A lysine, long and positively charged, sat near the start of a helix, just past a proline and a leucine. It belonged to our target, a helix-turn-helix domain-containing protein from Escherichia, and our binder was an antibody Fv. Every structure here was modelled, so every effect on binding is a prediction rather than a measurement.

The target sequence was: LNLLSIHSESLIKKKLLLENTSFSKLLLDTRMAFAIKLLKQNRPLKQVSKSCGFSSISYFVCLFRQYYNCTPCEYVKHQLSSGK

The starting binder was: VH: DVQLQESGPSLVKPSQTLSLTCSVTGDSITYGYGSWIRKFPGNRLEYMGYVDDDGDTYYNPSLKSRISITRDTSKNQYYLDLNSVTTEDTATYYCANIVDMYWGQGTLVTVSA VL: DIVLTQSPATLSVTPGNSVSLSCRASQSVGNVLHWYQQKSHESPRLLIKFASMLDSGIPSRFSGSGSGTDFTLSINSVETEDFGMYFCQQDESDLLTFGGGTKLEIK

Backbone model:
Amino acid sequence: LNLLSIHSESLIKKKLLLENTSFSKLLLDTRMAFAIKLLKQNRPLKQVSKSCGFSSISYFVCLFRQYYNCTPCEYVKHQLSSGK
Amino acid sequence: DVQLQESGPSLVKPSQTLSLTCSVTGDSITYGYGSWIRKFPGNRLEYMGYVDDDGDTYYNPSLKSRISITRDTSKNQYYLDLNSVTTEDTATYYCANIVDMYWGQGTLVTVSA
Amino acid sequence: DIVLTQSPATLSVTPGNSVSLSCRASQSVGNVLHWYQQKSHESPRLLIKFASMLDSGIPSRFSGSGSGTDFTLSINSVETEDFGMYFCQQDESDLLTFGGGTKLEIK
Repeated sequence: LNLLSIHSESLIKKKLLLENTSFSKLLLDTRMAFAIKLLKQNRPLKQVSKSCGFSSISYFVCLFRQYYNCTPCEYVKHQLSSGK
Repeated sequence: DVQLQESGPSLVKPSQTLSLTCSVTGDSITYGYGSWIRKFPGNRLEYMGYVDDDGDTYYNPSLKSRISITRDTSKNQYYLDLNSVTTEDTATYYCANIVDMYWGQGTLVTVSA
Repeated sequence: DIVLTQSPATLSVTPGNSVSLSCRASQSVGNVLHWYQQKSHESPRLLIKFASMLDSGIPSRFSGSGSGTDFTLSINSVETEDFGMYFCQQDESDLLTFGGGTKLEIK
């Protein structure tokens, strides 16, 4: 579903959100968990975003912040500090 | 609070290189995106390019032969070099973080003999 | 390049009235469209991000709508501090582009 064109994907996402379905929640949970895995591998933010199915890095960062209450950059910075 | 501050000459002669510095306080640039935008007389905004968290760059094709954007993470600074300027490069230059959507105050650079 | 066309170029309004500003993209940008206000001698101020998300500290009289190619910034009951330039900006592609702007001025 999320591999369709951006226009088609946007329409599908809007419809799923209006229906308040558990599929939308599961997809988001999966994407955010994968994002963490990739960030721990020190992958560049552009690659992390694309691998999680986002074409826009800024949109990915927005969703990541809503989900984790920190940006991907803040997450990586904190992880490096903690890993002394 | 994150702040971006542009600095550099306010007057540059034609054919010279325009060099600007963006000093960032309140956060490290190591994992950020740094970009430059300019505003011409007449209120037209032009995106110039960025350097990403991997150190890779993207430049507006209209500027590609003349532009260089670099960074120094130890000084927490971004840099803009624009070669071979003409009077048409007169603009207010802004540094910005396009991912976190912060803008500097801007600096007016005039290109004239 | 993704071209953003803003209309009208100039909008004259009496304070207290409401206005809508249009931004049309040459190809779909999904919801990755932002609105900025810029007053004379100031840096751009983010108003609306991702088509409809009000930025922190922005008055609720500002709102955004649209997706894909057609976007609208609305200002309910314009106040005197709202006069200035308004720009849309897309960041769907690596080459970020701005609209030509709408000047909001006192009638």

Numbering runs sequentially along each chain. I'll label binder residues heavy or light, and unlabelled residues are the target's. The starting design, our first running best, could not be placed on the target with confidence.

## Trial 1

If given light G30S+E92R, the binder was predicted to bind worse. These mutations added a hydroxyl in CDR-L1 and reversed a charge in CDR-L3. Neither design had a reliable pose, so contacts could not tell us why.

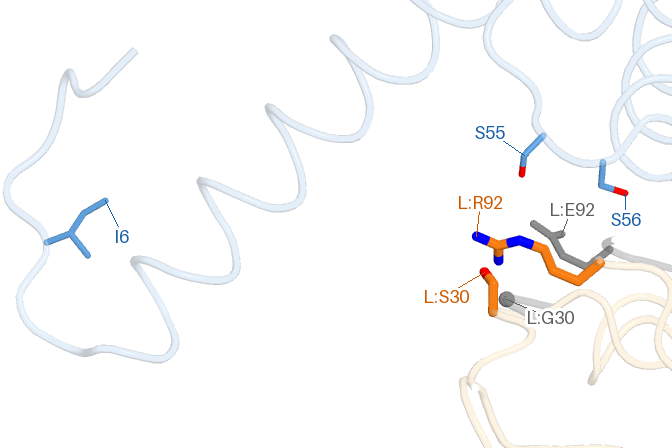
Light G30S+E92R appears with target Ile6, Ser55 and Ser56, with old side chains gray, new ones orange and target residues blue. Each close-up shows one of several predicted models, with close polar atoms joined by dashes; the text follows the consensus of the predictions, so the two can differ.

## Trial 2

Given heavy V99P and light F50I, the model expected diminished binding. Proline constrained CDR-H3, and isoleucine replaced an aromatic ring in CDR-L2. The pose stayed uncertain, leaving the loss unexplained.

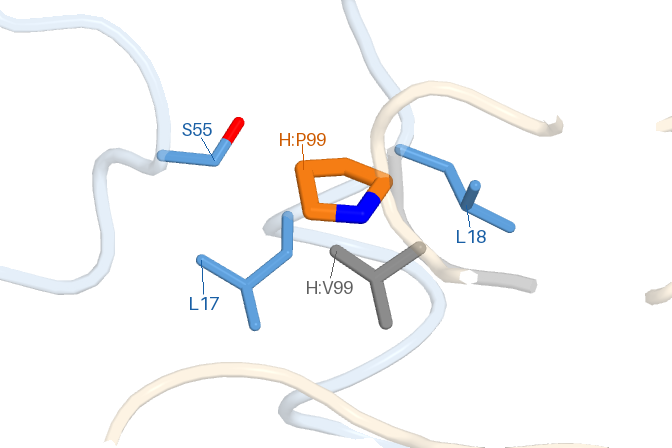
Heavy V99P is shown with target Leu17, Leu18 and Ser55, the old binder laid onto the new pose.

## Trial 3

Here's what heavy D27A+Y50G+I98A did: it lowered predicted affinity. Each heavy CDR had a side chain cut back, but again there was no trustworthy interface to interpret.

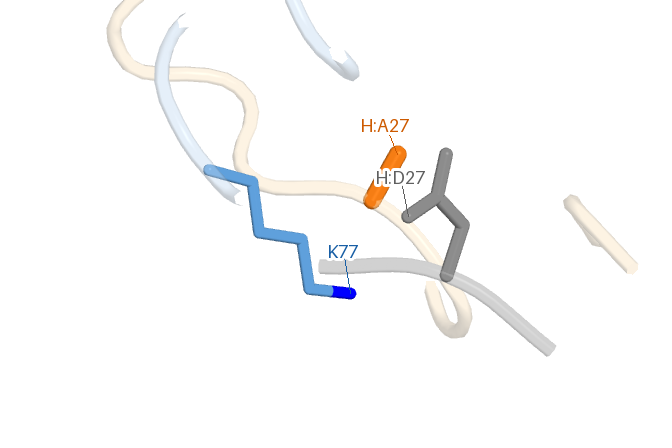
Heavy D27A is shown with target Lys77.

## Trial 4

With heavy Y31E+D100I and light F50R, engagement with the target likely faded. Two aromatics became charged and a CDR-H3 acid became hydrophobic, yet the binder still did not settle anywhere convincingly.

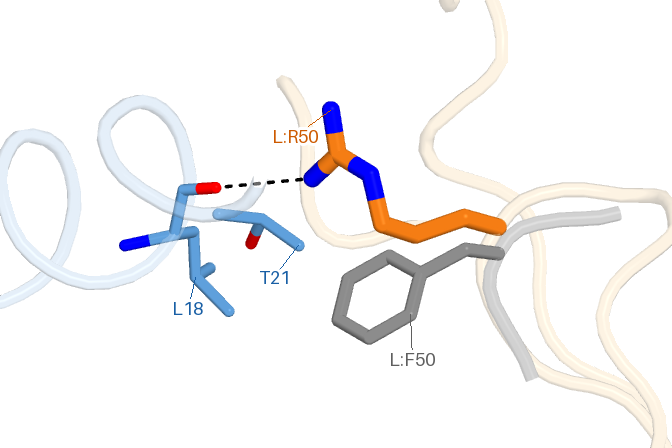
Light F50R is shown with target Leu18 and Thr21, the old binder laid onto the new pose.

## Trial 5

Benchmarked against the running best, heavy G32E+Y33F with light E92Q ranked higher for predicted binding, and we now had a credible pose. In CDR-H1, heavy Phe33 rested against Leu45 and Ile57, while heavy Glu32 met Cys73. Light Gln92 hydrogen-bonded to Ser55. Shedding a hydroxyl plausibly suited that hydrophobic patch, though no mutation was tested alone. All three were carried forward.

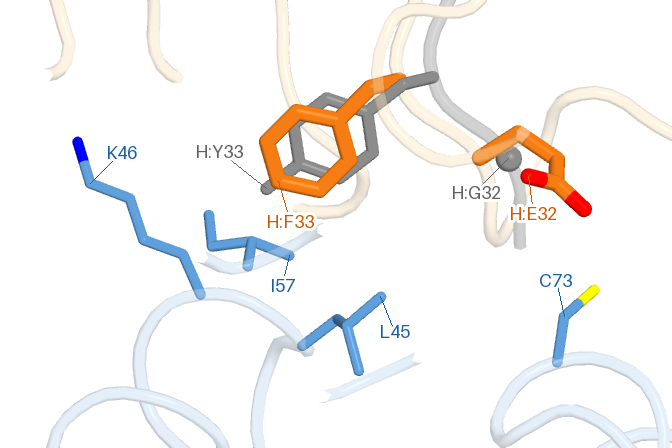
Heavy G32E+Y33F is shown with target Leu45, Lys46, Ile57 and Cys73.

## Trial 6

Given heavy F33H+D53A, the binder would likely have bound far worse, and its pose became unreliable. Histidine offered Leu45 and Ile57 a more polar ring. In CDR-H2, heavy Asp53 had lain against Pro44 and Leu45 and hydrogen-bonded to the Leu45 backbone, a bond alanine's side chain cannot make. Either change could have been responsible.

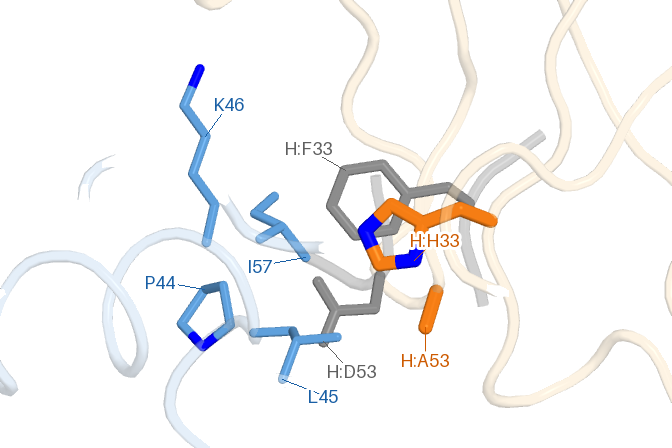
Heavy F33H+D53A is shown with target Pro44, Leu45, Lys46 and Ile57.

## Trial 7

For heavy Y31L+V99Q, the model expected greatly improved binding, and this became the running best. Heavy Tyr31 had touched Cys73, Val76, Lys77 and Leu80. Leucine kept the first two and picked up Leu45, perhaps fitting that nonpolar surface more snugly. Heavy Gln99 retained valine's contacts with Ile57 and Val61.

CDR-H2 also gathered around Lys46: heavy Asp52 and heavy Tyr58 came against it, and heavy Asp53 hydrogen-bonded to its backbone. The credit belonged to the two mutations together.

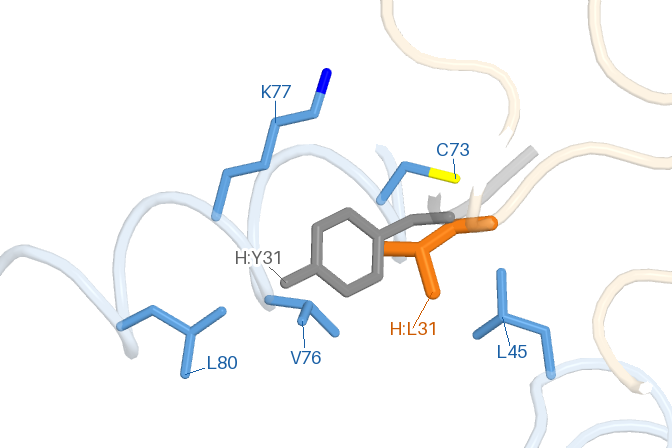
Heavy Y31L is shown with target Leu45, Cys73, Val76, Lys77 and Leu80.

## Trial 8

Heavy D54Y with light N31W+F50W sharply lowered predicted affinity and left the pose in doubt. Heavy Asp54 had touched Pro44, light Asn31 had grazed Tyr59, and light Phe50 had covered Ser58, Tyr59 and Cys62. Three larger rings may have been too much for the available space.

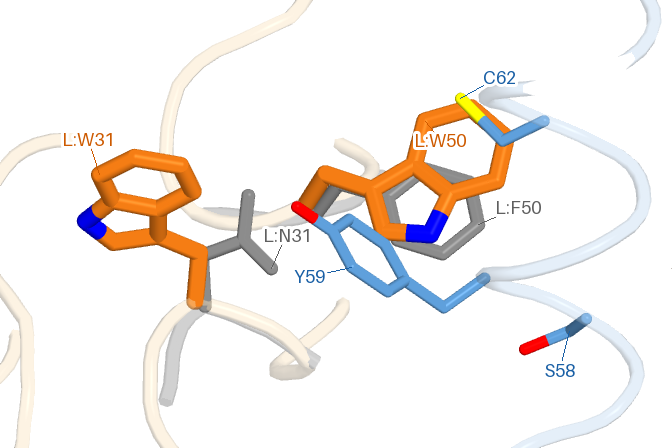
Light N31W+F50W is shown with target Ser58, Tyr59 and Cys62, the variant laid onto the earlier pose.

## Trial 9

With heavy D27E+Y50S and light D94N, engagement likely weakened greatly. Heavy Glu27, though still acidic, lost the salt bridge to Lys77, and heavy Ser50 lost tyrosine's hydrogen bond to Lys46. Light Asn94 traded a Lys46 salt bridge for backbone hydrogen bonds to Ser55 and Ile57, plus packing against Ile57.

Heavy Asp52 and heavy Asp56 formed salt bridges to Lys46, while heavy Tyr58 left it and light Gln92 lost a bond to Ser55. The new contacts apparently could not replace the old arrangement.

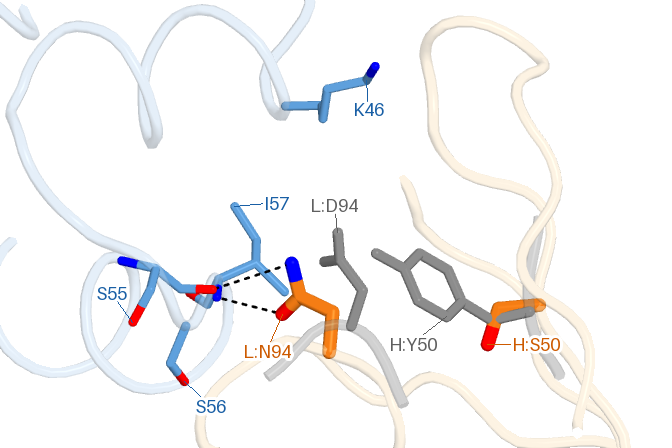
Light D94N and heavy Y50S are shown with target Lys46, Ser55, Ser56 and Ile57.

## Trial 10

Against the running best, heavy E32G with light D94E ranked far lower for predicted binding. Heavy position 32 lost only a faint touch on Cys73. Light Glu94 kept the Lys46 salt bridge and heavy Asp52 added another, but heavy Tyr58 left Lys46 and light Gln92 lost its backbone bond to Ser55. Glycine may have loosened CDR-H1, or the longer acid may have shifted its neighbours.

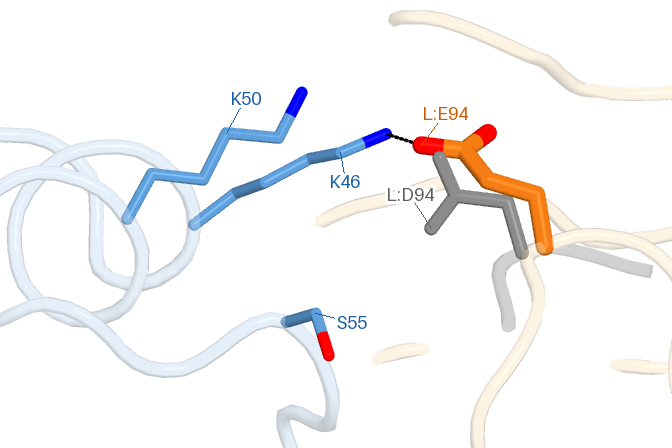
Light D94E is shown with target Lys46, Lys50 and Ser55.

## Trial 11

If given heavy F33Y+Q99P and light Q92R, the binder was expected to bind far worse, without a dependable pose. Heavy Phe33 had nestled against Lys46 and Ile57, heavy Gln99 against Ile57 and Val61, and light Gln92 had hydrogen-bonded to Ser55. The added hydroxyl, the constrained backbone or the new charge could each have upset that fit.

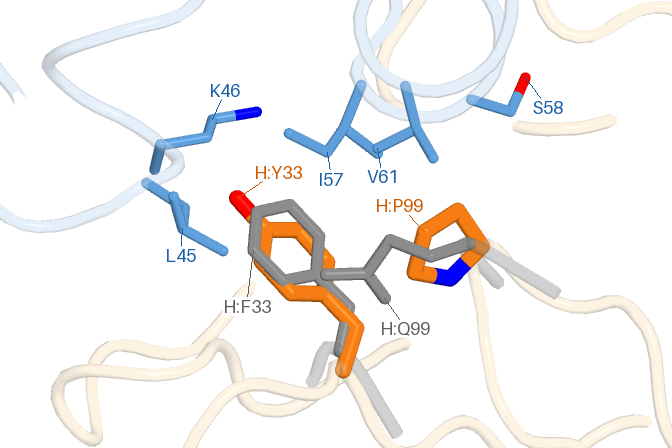
Heavy F33Y+Q99P is shown with target Leu45, Lys46, Ile57, Ser58 and Val61, the variant laid onto the earlier pose.

## Trial 12

Given heavy D53N and light V32Y+D94S, the model expected much diminished binding and could no longer place the binder firmly. Heavy Asp53 had bonded to the Leu45 and Lys46 backbone, and light Asp94 had paired with Lys46's charge. Neutralizing both probably weakened that hold, while tyrosine may have crowded light Val32's spot against Ser56 and Tyr59.

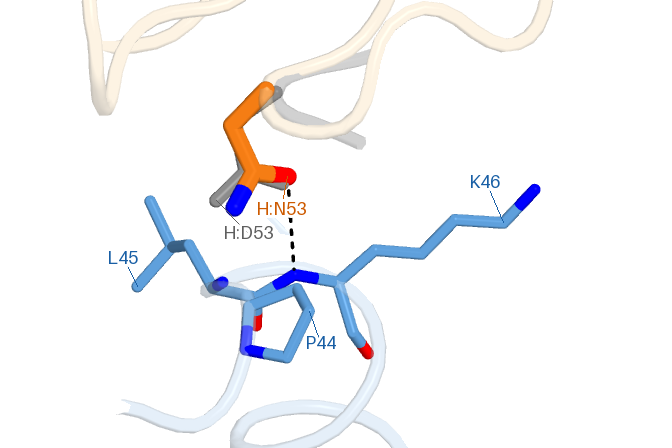
Heavy D53N is shown with target Pro44, Leu45 and Lys46.

## Trial 13

Here's what heavy F33V+Y50E did: it cut predicted affinity steeply and made the pose uncertain. Valine offered less surface to Lys46 and Ile57, and glutamate replaced the tyrosine that hydrogen-bonded to Lys46. An extra acid near the lysine apparently could not make up for two lost rings.

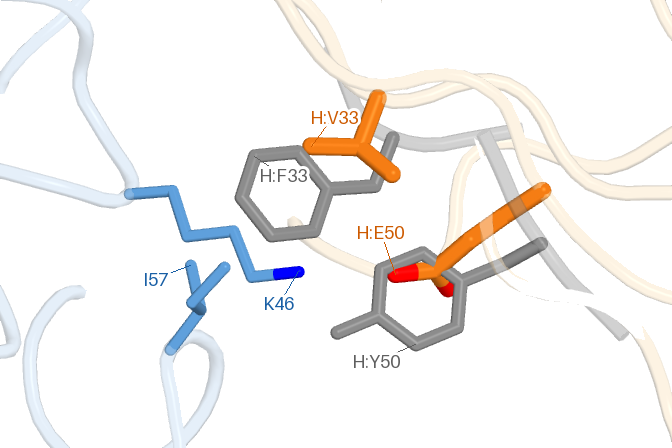
Heavy F33V+Y50E is shown with target Lys46 and Ile57.

## Trial 14

With heavy I98V and light N31V, engagement likely intensified, and both mutations were kept. Heavy Val98 brushed Ile57 and Ser58 just as isoleucine had. Light Val31 sat firmly against Tyr59, which asparagine had only grazed. A compact hydrophobic group plausibly suited that ring, although its effect was not isolated.

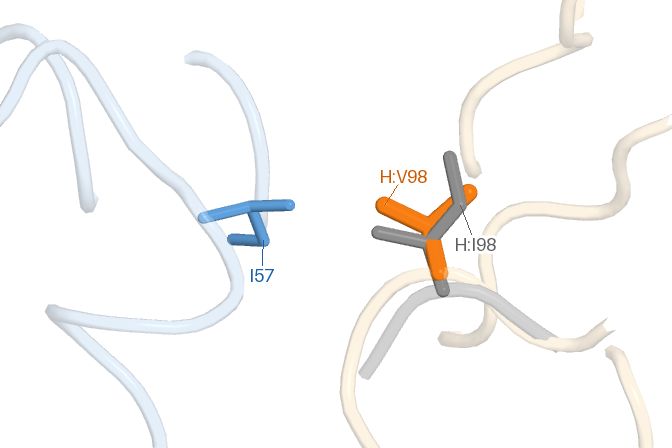
Heavy I98V is shown with target Ile57.

## Trial 15

Compared with the running best, heavy M101L with light S93T+L96H ranked higher for predicted binding and took its place. Heavy Leu101 gained a marginal contact with Ser58, neither light position touched the target consistently before or after, and heavy Tyr58 left Lys46. These contacts did not explain the gain.

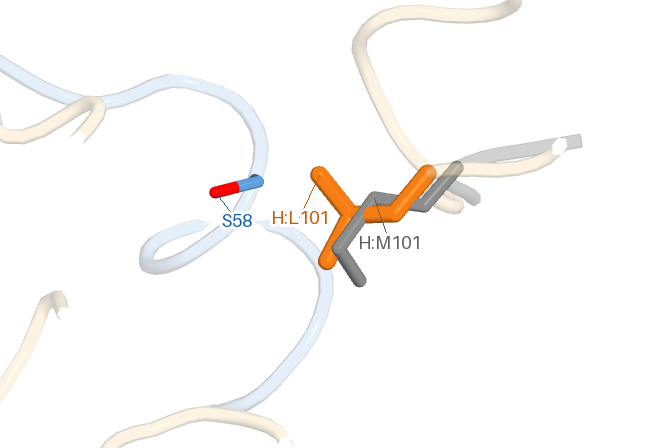
Heavy M101L is shown with target Ser58, the old binder laid onto the new pose.

## Trial 16

With heavy L31I+D100P, the binder would likely have bound far worse, and confidence in its pose fell away. Heavy Leu31 had rested against Cys73 and Val76, where isoleucine's different branching might fit poorly. Proline removed heavy Asp100's salt bridge to Arg65 and may also have distorted CDR-H3.

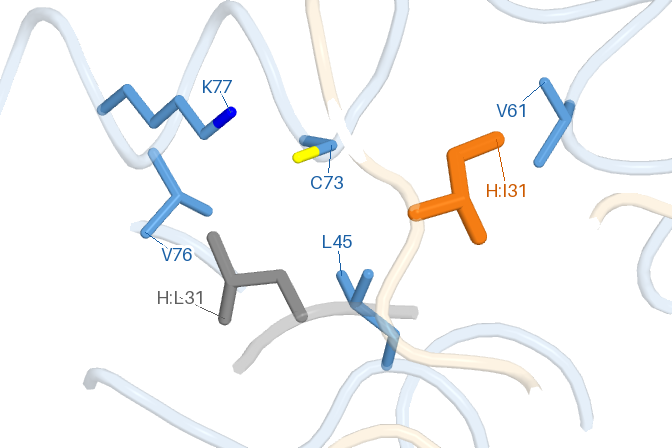
Heavy L31I is shown with target Leu45, Val61, Cys73, Val76 and Lys77, the variant laid onto the earlier pose.

## Trial 17

Given heavy E32N+F33Y+Q99G, the model expected greatly diminished binding, with no secure pose. Heavy Glu32 had only skimmed Cys73, but tyrosine returned a hydroxyl to the ring lying against Lys46 and Ile57, and glycine removed the side chain touching Ile57 and Val61. Disturbing both contacts with Ile57 was a plausible cause.

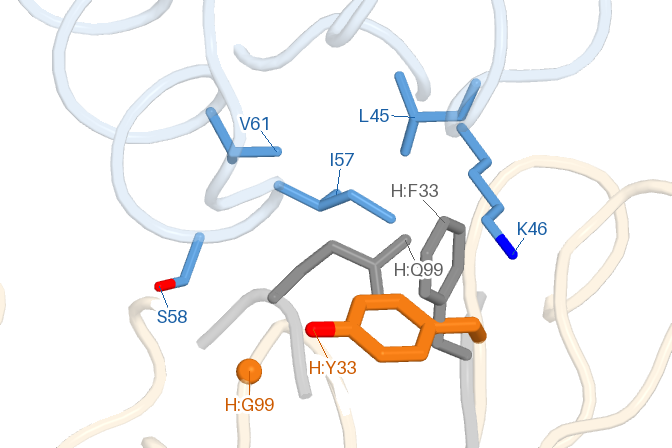
Heavy F33Y+Q99G is shown with target Leu45, Lys46, Ile57, Ser58 and Val61.

## What the target wanted

The overall best came from trial 15, with a confident modelled interface and far better predicted binding than the start. It carried heavy Y31L+G32E+Y33F+I98V+V99Q+M101L and light N31V+E92Q+S93T+L96H.

Its sequence was: VH: DVQLQESGPSLVKPSQTLSLTCSVTGDSITLEFGSWIRKFPGNRLEYMGYVDDDGDTYYNPSLKSRISITRDTSKNQYYLDLNSVTTEDTATYYCANVQDLYWGQGTLVTVSA VL: DIVLTQSPATLSVTPGNSVSLSCRASQSVGVVLHWYQQKSHESPRLLIKFASMLDSGIPSRFSGSGSGTDFTLSINSVETEDFGMYFCQQDQTDLHTFGGGTKLEIK

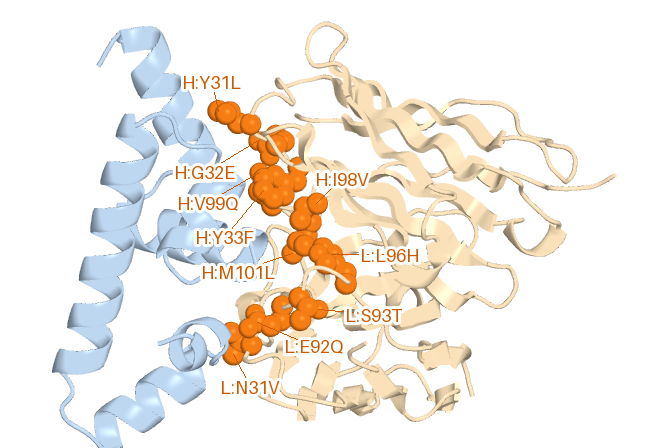
The final complex is shown with the target pale blue, the binder pale orange and side chains that differ from the start as orange spheres.

So we return to our lysine, Lys46. The predictions favored surrounding it with a short acid at light 94, a hydrogen-bonding tyrosine at heavy 50 and an aspartate at heavy 53 to hold its backbone. Further out, they favored aspartates at heavy 27 and 100, paired with Lys77 and Arg65. Light Lys49 also lay near Arg65, a possible repulsion that went untested.

For the nonpolar surfaces, they favored heavy Phe33, Val98 and Gln99 around Ile57, heavy Leu31 against Cys73 and Val76, and light Val31, Val32 and Phe50 around Tyr59. Light Gln92 and light Asp91 supplied hydrogen bonds to Ser55, Ser56 and Ser58.

They disfavored proline in CDR-H3, bulkier rings beside Tyr59, a polar or smaller replacement for heavy Phe33, and changes to the aspartates around Lys46, even conservative ones. Because mutations always came in groups, each preference remains an inference.